Designing a minibinder for a ribonuclease P protein

Target, the ribonuclease P protein component from Chloroflexota: MLNRKFRLTRSNDFQRVKQKGTSFAHPIMILIKLPNPDPLLRIGISAGRTVGNAVLRNRAKRRMRASLKGFIPQLQIGWDLVFLARKPITDATYTELIGAEKQLLERAGLFKHENESSSG

Starting binder, 83 residues: NDEKREELERLQAIYAVLEDIDDALIARLLKLSRAIKRKEAGKEGGVEEDKEEHRATYPVFDKVFAILFALYRRINELKRALQ

Computed backbone of the complex, before any changes:
């Protein structure tokens, strides 16, 4: 599981991000980002019934938590993030999960290195 | 009221059609990306044609998804208003 300090846990927070956030799509998952006014990074992971039964949904969530763990030190704070599994994730390799997450995080501008602003 | 209910029905119908298109685009993009990786690993021909199609298809997928997500939000807004 993700470290507790990086978890988005409340149902209302999930719904707020889904309704108000900016979305980025990949064939196997969706990233939604919403600014958090506190200097926090919180990540939620969701898999709906389109992914499959409870066993398949729990497997998808576990795989996404594992694959995202390595990215967290590289990400900007000040964001609530939700990753939504899509139907094809059940057939995705671990490498495909990593690639999708990297692509989505890049498109969303969430990596902290290279200072998108000056000063170093 | 009746106007909101009629709008909801129309948007749900549009959403269903776009969802089928989204599913087809997802399937095609995954097929292309997996073929590209296999062909590069095996040094097979046809990689550049697959890359060109993937590059051309992804913006369409992005636009279809953006419309679907906007519809999803409006549909949910209408459902809440209609209780």
């Amino acid at each position: 599981m993700l470290n507790r300090k990086f978890r988005l846990t409340r149902s209302n927070d999930f719904q707020r991000v889904k309704q108000k956030g900016t979305s980025f799509a990949h064939p196997i998952m969706i990233l939604i980002k919403l600014p958090n006014p506190d200097p926090l990074l919180r990540i939620g992971i969701s898999a709906g019934r389109t992914v499959g039964n409870a066993v398949l949904r729990n497997r998808a969530k576990r795989r996404m938590r594992a694959s995202l763990k390595g990215f967290i030190p590289q990400l900007q704070i000040g964001w609530d993030l939700v990753f939504l599994a899509r139907k094809p994730i059940t057939d995705a390799t671990y490498t495909e999960l990593i690639g999708a997450e990297k692509q989505l995080l890049e498109r969303a501008g969430l990596f902290k290195h290279e200072n998108e602003s000056s000063s170093g | 009221n009746d106007e909101k209910r009629e709008e909801l029905e129309r948007l749900q119908a549009i959403y269903a059609v776009l969802e089928d298109i989204d599913d087809a685009l997802i399937a095609r993009l995954l097929k292309l990306s997996r073929a590209i990786k296999r062909k590069e690993a095996g040094k097979e021909g046809g990689v550049e044609e697959d890359k060109e199609e993937h590059r051309a298809t992804y913006p369409v997928f992005d636009k279809v998804f953006a419309i679907l997500f906007a519809l999803y939000r409006r549909i949910n807004e209408l459902k809440r208003a209609l209780q």

Two binder helices cover the site. On helix 1, I26, L29 and L30 gather around the target's P27 loop, while D22 and R34 form salt bridges with target R86 and E96. On helix 2, F61, F65 and F69 lie along a strand surface that includes target S23, A25, I30 and I32, and R73 reaches the target backbone around Q19.

Nothing here is measured in a lab: structures and outcomes alike are computer predictions.

1. Q: Is binding impaired by D22H and A27S? A: Not at all; it is predicted to improve. On helix 1, H22 trades the aspartate's salt bridge to target R86 for a hydrogen bond and packing against that arginine. Position 27 makes no lasting contact either way, so H22 is the likelier contributor, though neither replacement is tested alone. This mutant becomes the best design so far.

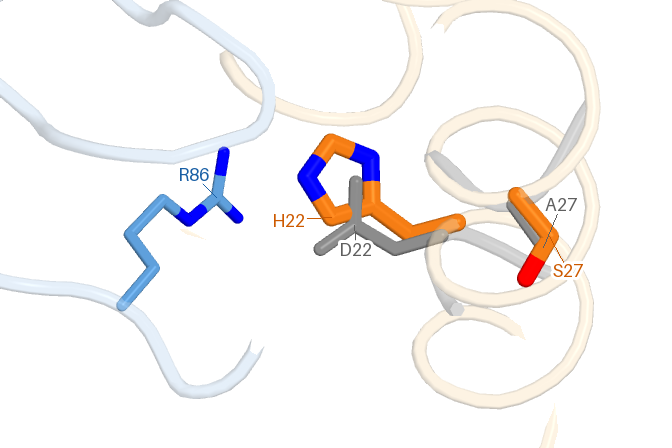
D22H and A27S with target R86, showing old side chains in gray, new ones in orange and target residues in blue. These views use one predicted model apiece and draw its polar contacts as dashes; the text goes by what most predictions agree on, which may be fewer bonds.

2. Q: Could I26E, K37Y and R73L give the binder a tighter hold? A: No, the predicted hold is far looser, with no reliable bound arrangement. E26 puts a charge where isoleucine rested on target P27, and leucine cannot reproduce R73's hydrogen bonds to the backbone of target K18, Q19 and G21. Either could matter more than replacing K37, which only grazed target T95 and E96.

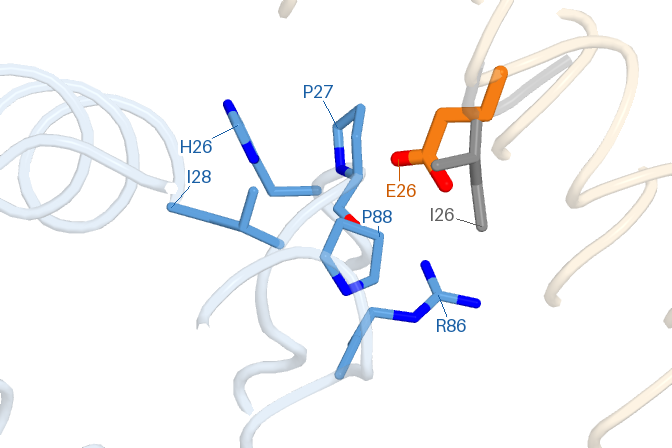
I26E overlaid on the earlier pose, near target P27, I28, R86 and P88.

3. Q: I'm worried L29S, R34K and F69N might wreck binding. Should I be? A: Yes, binding is predicted to worsen greatly, and the binder's placement becomes uncertain. Small polar side chains replace L29, which covered target P27, and F69, which covered target S23 and I32. Lost nonpolar packing is a plausible cause, since K34 at least keeps the charge that paired with target E96.

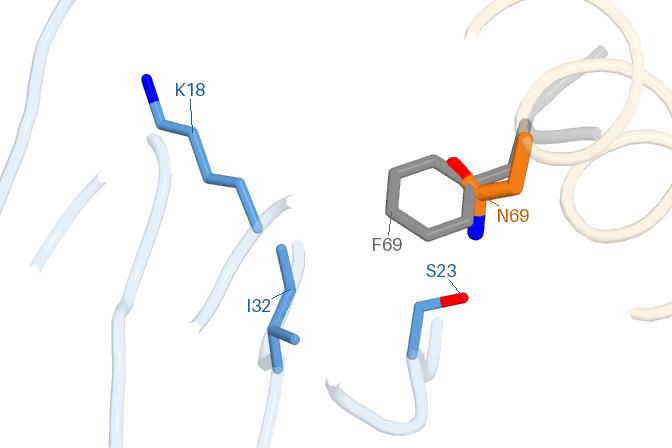
F69N overlaid on the earlier pose, with target K18, S23 and I32.

4. Q: Are R34E and F69Y likely to harm binding? A: Yes, they are predicted to be harmful. Reversing the charge at 34 breaks its salt bridge to target E96, although binder K37 takes up that partner. Y69 gains a hydrogen bond to the backbone of target K18 but leaves target I32, and binder L30 slips off target I28. The gains apparently fail to cover the losses.

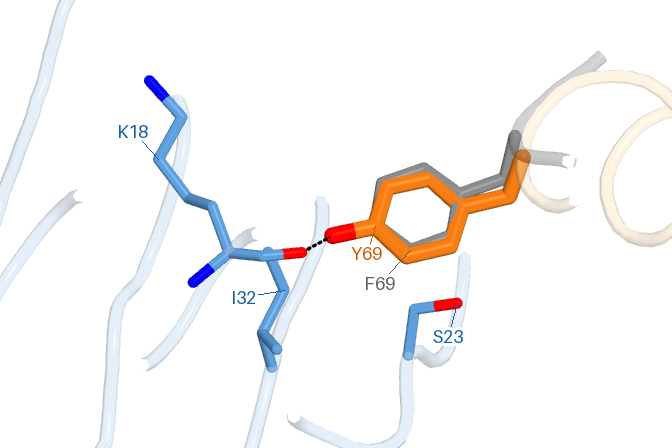
F69Y beside target K18, S23 and I32.

5. Q: Is binding impaired by K37Y, F61Y and F69N? A: Yes, severely in the prediction, which yields no dependable complex. Y61 adds a hydroxyl to a ring that sat against target A25, H26 and P27, and asparagine again removes the nonpolar bulk at 69. Both may spoil the packing of helix 2, but their effects cannot be separated from each other or from K37Y.

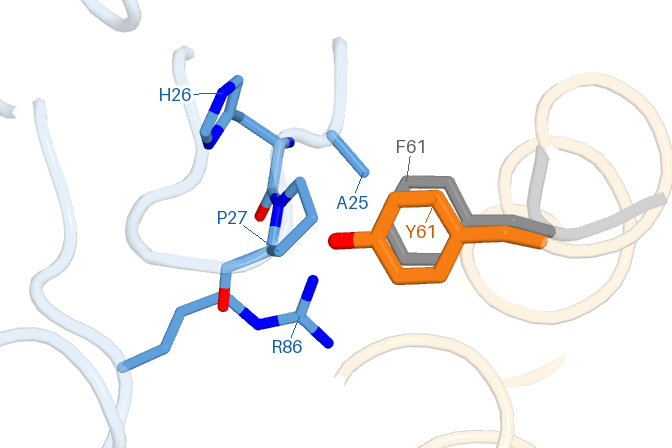
F61Y superimposed on the earlier pose, with target A25, H26, P27 and R86.

6. Q: Could F65Y and R73H tighten the binder's hold? A: No, the modelled hold is much looser. Y65 keeps its packing on target S23, A25 and I30 and adds a hydrogen bond to that serine. The shorter H73, however, loses the arginine's backbone hydrogen bonds, and binder F69 leaves target I32. The lost anchor at 73 is the leading suspect.

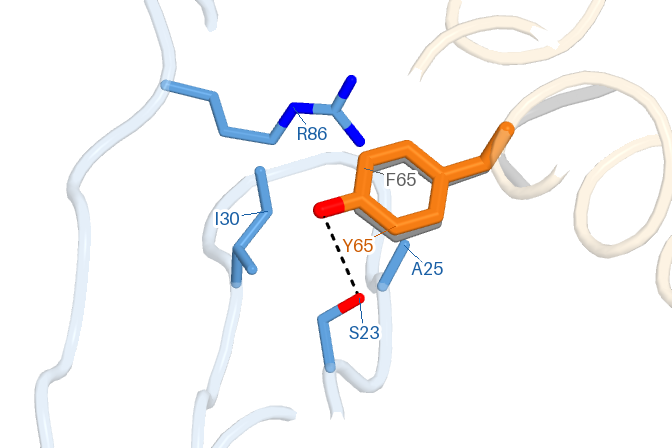
F65Y with target S23, A25, I30 and R86.

7. Q: Should I worry that K37H and F65R might wreck binding? A: Yes, predicted binding is far worse, and no convincing pose emerges. K37 was peripheral, but F65 lay on target S23, A25 and I30 in the middle of the site. A long, charged arginine probably suits this largely nonpolar patch poorly, because burying a charge means stripping away its water.

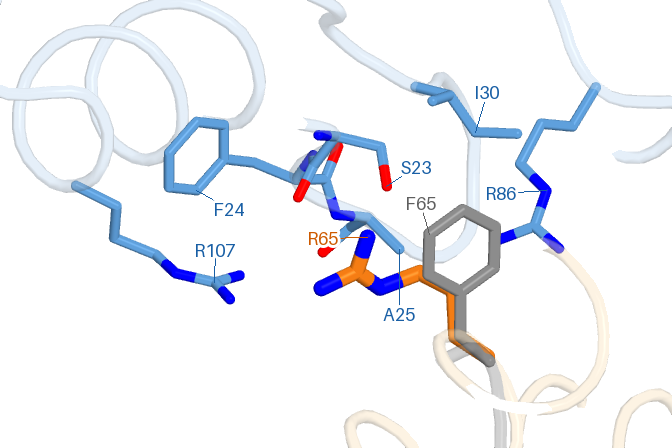
F65R overlaid on the earlier pose, near target S23, A25, I30, R86 and R107.

8. Q: Are L29I, L30K and R34L likely to be harmful? A: Yes, the expected harm is large, and the binder cannot be placed with confidence. On helix 1, I29 reshapes a contact with target P27, K30 brings charge to where leucine met target P27, I28 and P88, and L34 cannot pair with target E96. The last two plausibly mismatch the surfaces they face.

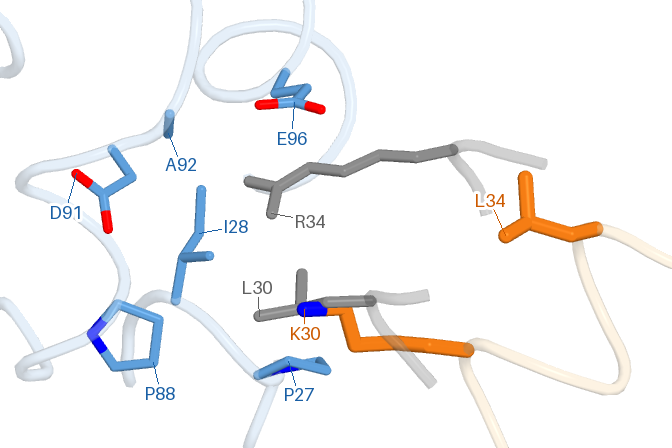
L30K and R34L with target P27, I28, P88, D91 and E96.

9. Q: Is binding impaired by D62E and F69M? A: Yes, it is predicted to be greatly impaired. E62 preserves the salt bridge to target R107. M69 only brushes target S23, whereas phenylalanine pressed on both it and target I32, and binder R73 stops packing against target Q19. These modest shifts do not fully explain so large a drop.

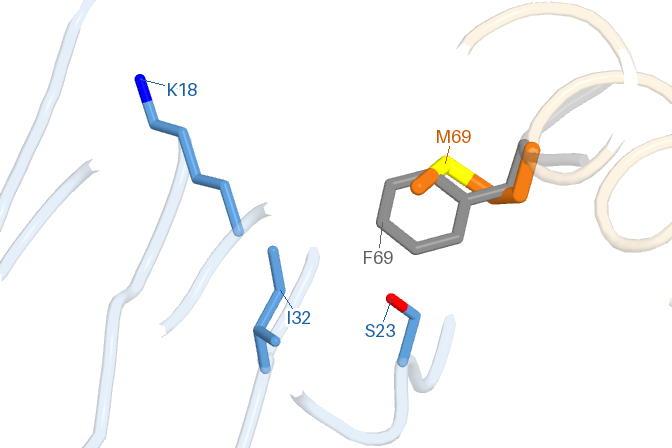
F69M near target K18, S23 and I32.

10. Q: Could H22L and R73N give a tighter hold on the target? A: No, a far looser one is predicted, without a trustworthy pose. Leucine cannot make H22's hydrogen bond to target R86. Asparagine can donate hydrogen bonds, but is probably too short to reach the target backbone at K18, Q19 and G21 as R73 did.

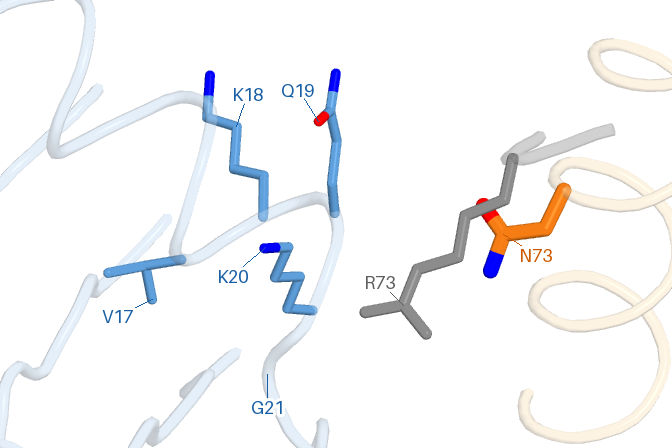
R73N beside target residues V17 through G21.

11. Q: I'm worried about what F61D and R73V might do to binding. Should I be? A: Yes, computed binding falls sharply, and the docking is uncertain. Aspartate puts a small charged group where F61 covered target A25, H26 and P27, while valine's side chain offers none of R73's hydrogen bonds. Helix 2 probably loses two supports at once.

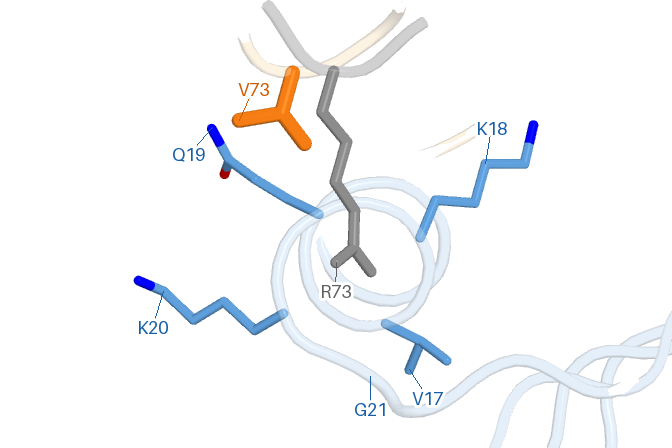
R73V superimposed on the earlier pose, with target V17 through G21.

12. Q: Are I26G and F69M likely to harm binding? A: No, they are predicted to be beneficial. G26 only skims target P27 and P88, and M69 rests on target S23 without reaching I32. Binder L30 loses some packing, but binder E19 now meets target T50 and forms a salt bridge and a backbone hydrogen bond with target R86. Since F69M also appeared in the much poorer mutant 9, context seems to matter: removing the side chain at 26 may let helix 1 settle differently. Both replacements join the best design so far.

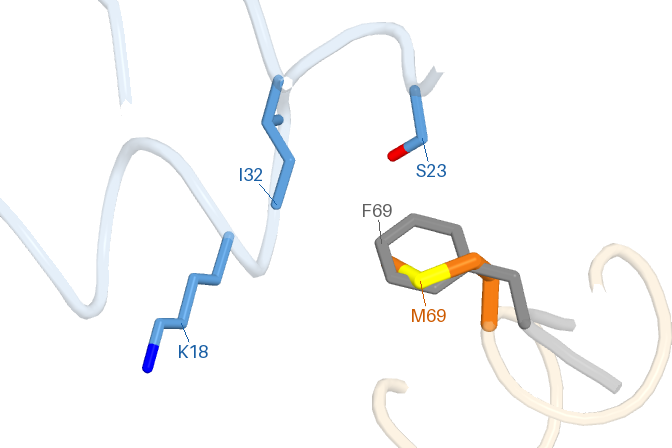
F69M with target K18, S23 and I32.

13. Q: Is binding impaired by G26M, R73L and N76Q? A: Yes, heavily, according to the prediction. M26 fills in against target P27, R86 and P88, but binder E19 loses its new contacts. On helix 2, L73 and Q76 both let go of target Q19, and the bond from 73 to target G21 disappears too. Extra packing seems a poor exchange for these polar links.

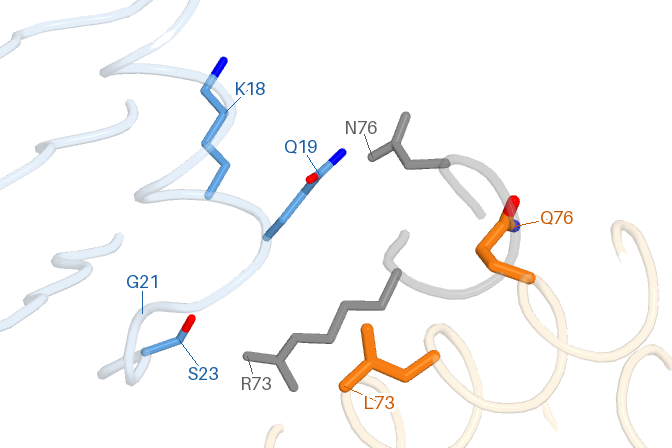
R73L and N76Q near target K18, Q19, G21 and S23.

14. Q: Could F65M, R73Y and E77H strengthen the hold? A: No, a looser hold is expected. M65 keeps target A25 and I30 but gives up S23 and F24. Y73 merely grazes target Q19, and H77 loses the glutamate's faint contact there. New contacts from binder Y58 and Y72 may soften the loss of R73's hydrogen bonds.

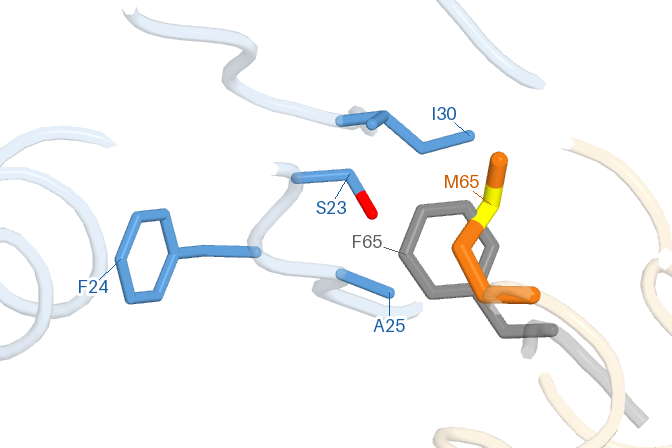
F65M with target S23, F24, A25 and I30.

15. Q: Should I be worried that A35R and D62M might wreck binding? A: No, predicted binding stays about the same. Position 35 has no stable contact before or after. D62 has by now lost its salt bridge to target R107, and M62 only brushes target A25 and R107, so little is traded. Neither replacement is kept from this mutant.

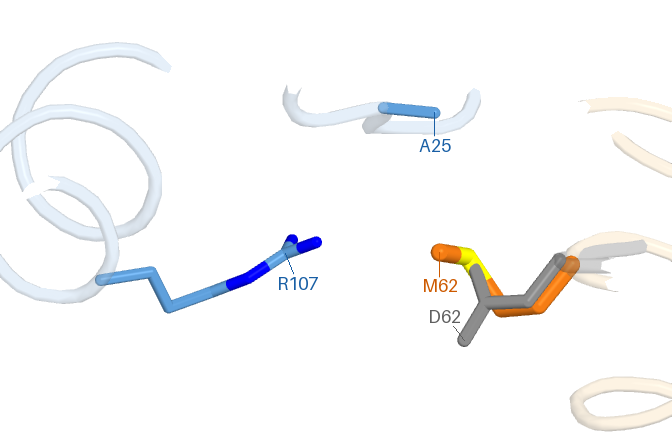
D62M near target A25 and R107.

16. Q: Are P59R, D62M and F65H likely to be harmful? A: No, the prediction is for better binding. H65 keeps a ring against target A25 and I30, and exchanges packing on target S23 and F24 for a hydrogen bond to the serine. Position 59 stays clear of the target, and M62 again touches it only lightly. The contacts point to H65, though no mutant isolates it. All three enter the best design so far.

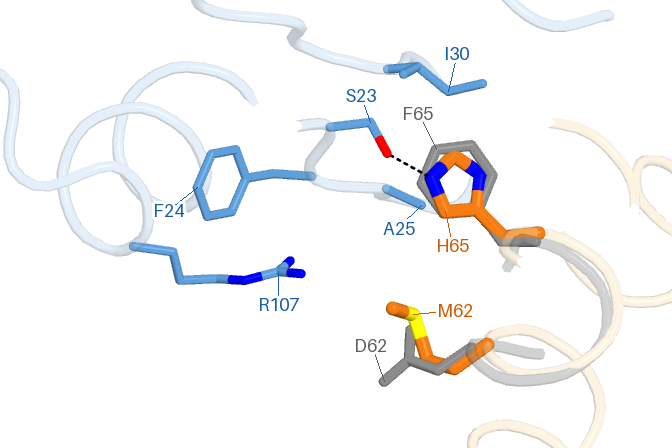
F65H and D62M with target S23, F24, A25, I30 and R107.

17. Q: Is binding impaired by G26F and H65E? A: Yes, modelled binding is far weaker, with no clear bound position. Phenylalanine may crowd the space that glycine left near target P27 and P88. Glutamate replaces a ring with a charge over target A25 and I30, probably a mismatch like arginine's there.

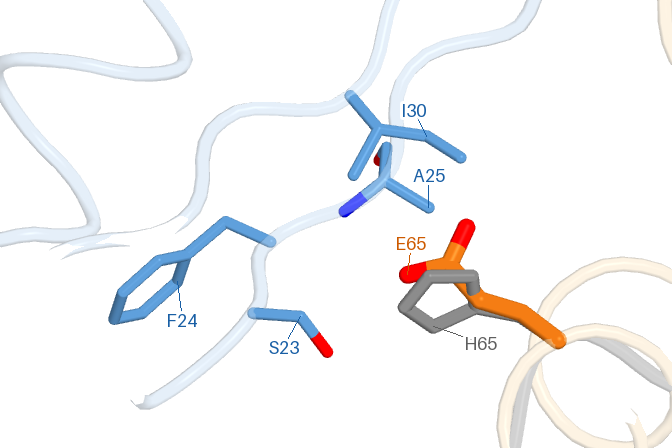
H65E overlaid on the earlier pose, with target S23, F24, A25 and I30.

The best design overall is mutant 16, which carries D22H, I26G, A27S, P59R, D62M, F65H and F69M. Its interface is confidently modelled, and it is predicted to bind far better than the start.

Final sequence: NDEKREELERLQAIYAVLEDIHDALGSRLLKLSRAIKRKEAGKEGGVEEDKEEHRATYRVFMKVHAILMALYRRINELKRALQ

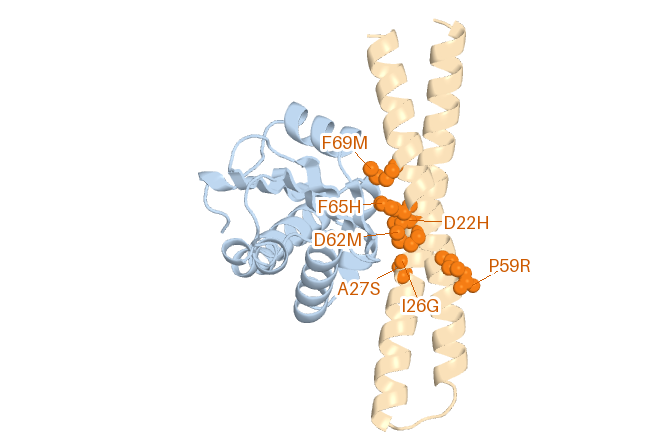
The whole final complex, with the target pale blue, the binder pale orange and side chains that differ from the start as orange spheres.

On helix 1, the predictions favor nonpolar packing flanked by complementary charges. In the final design, L29 and L30 cover target P27 and I28. E19 pairs with target R49 and R86, D23 with target R86, and R34 with target E96, while H22 is no longer among the main contacts. Glycine appears to suit position 26, as both mutants that restore bulk there fare much worse, though each carries other replacements.

On helix 2, they favor F61 against target A25 through P27, an uncharged ring at 65, with histidine also able to bond to target S23, and a nonpolar methionine or phenylalanine at 69, depending on context. The most consistent preference is for R73, hydrogen bonded to the target backbone around Q19 and G21: every mutant that replaces it is predicted to bind worse.

Because replacements always come in groups, these preferences are inferences. The predictions argue against charges at 30, 61 or 65, asparagine at 69, losing the positive charge at 34, and giving up the arginine at 73.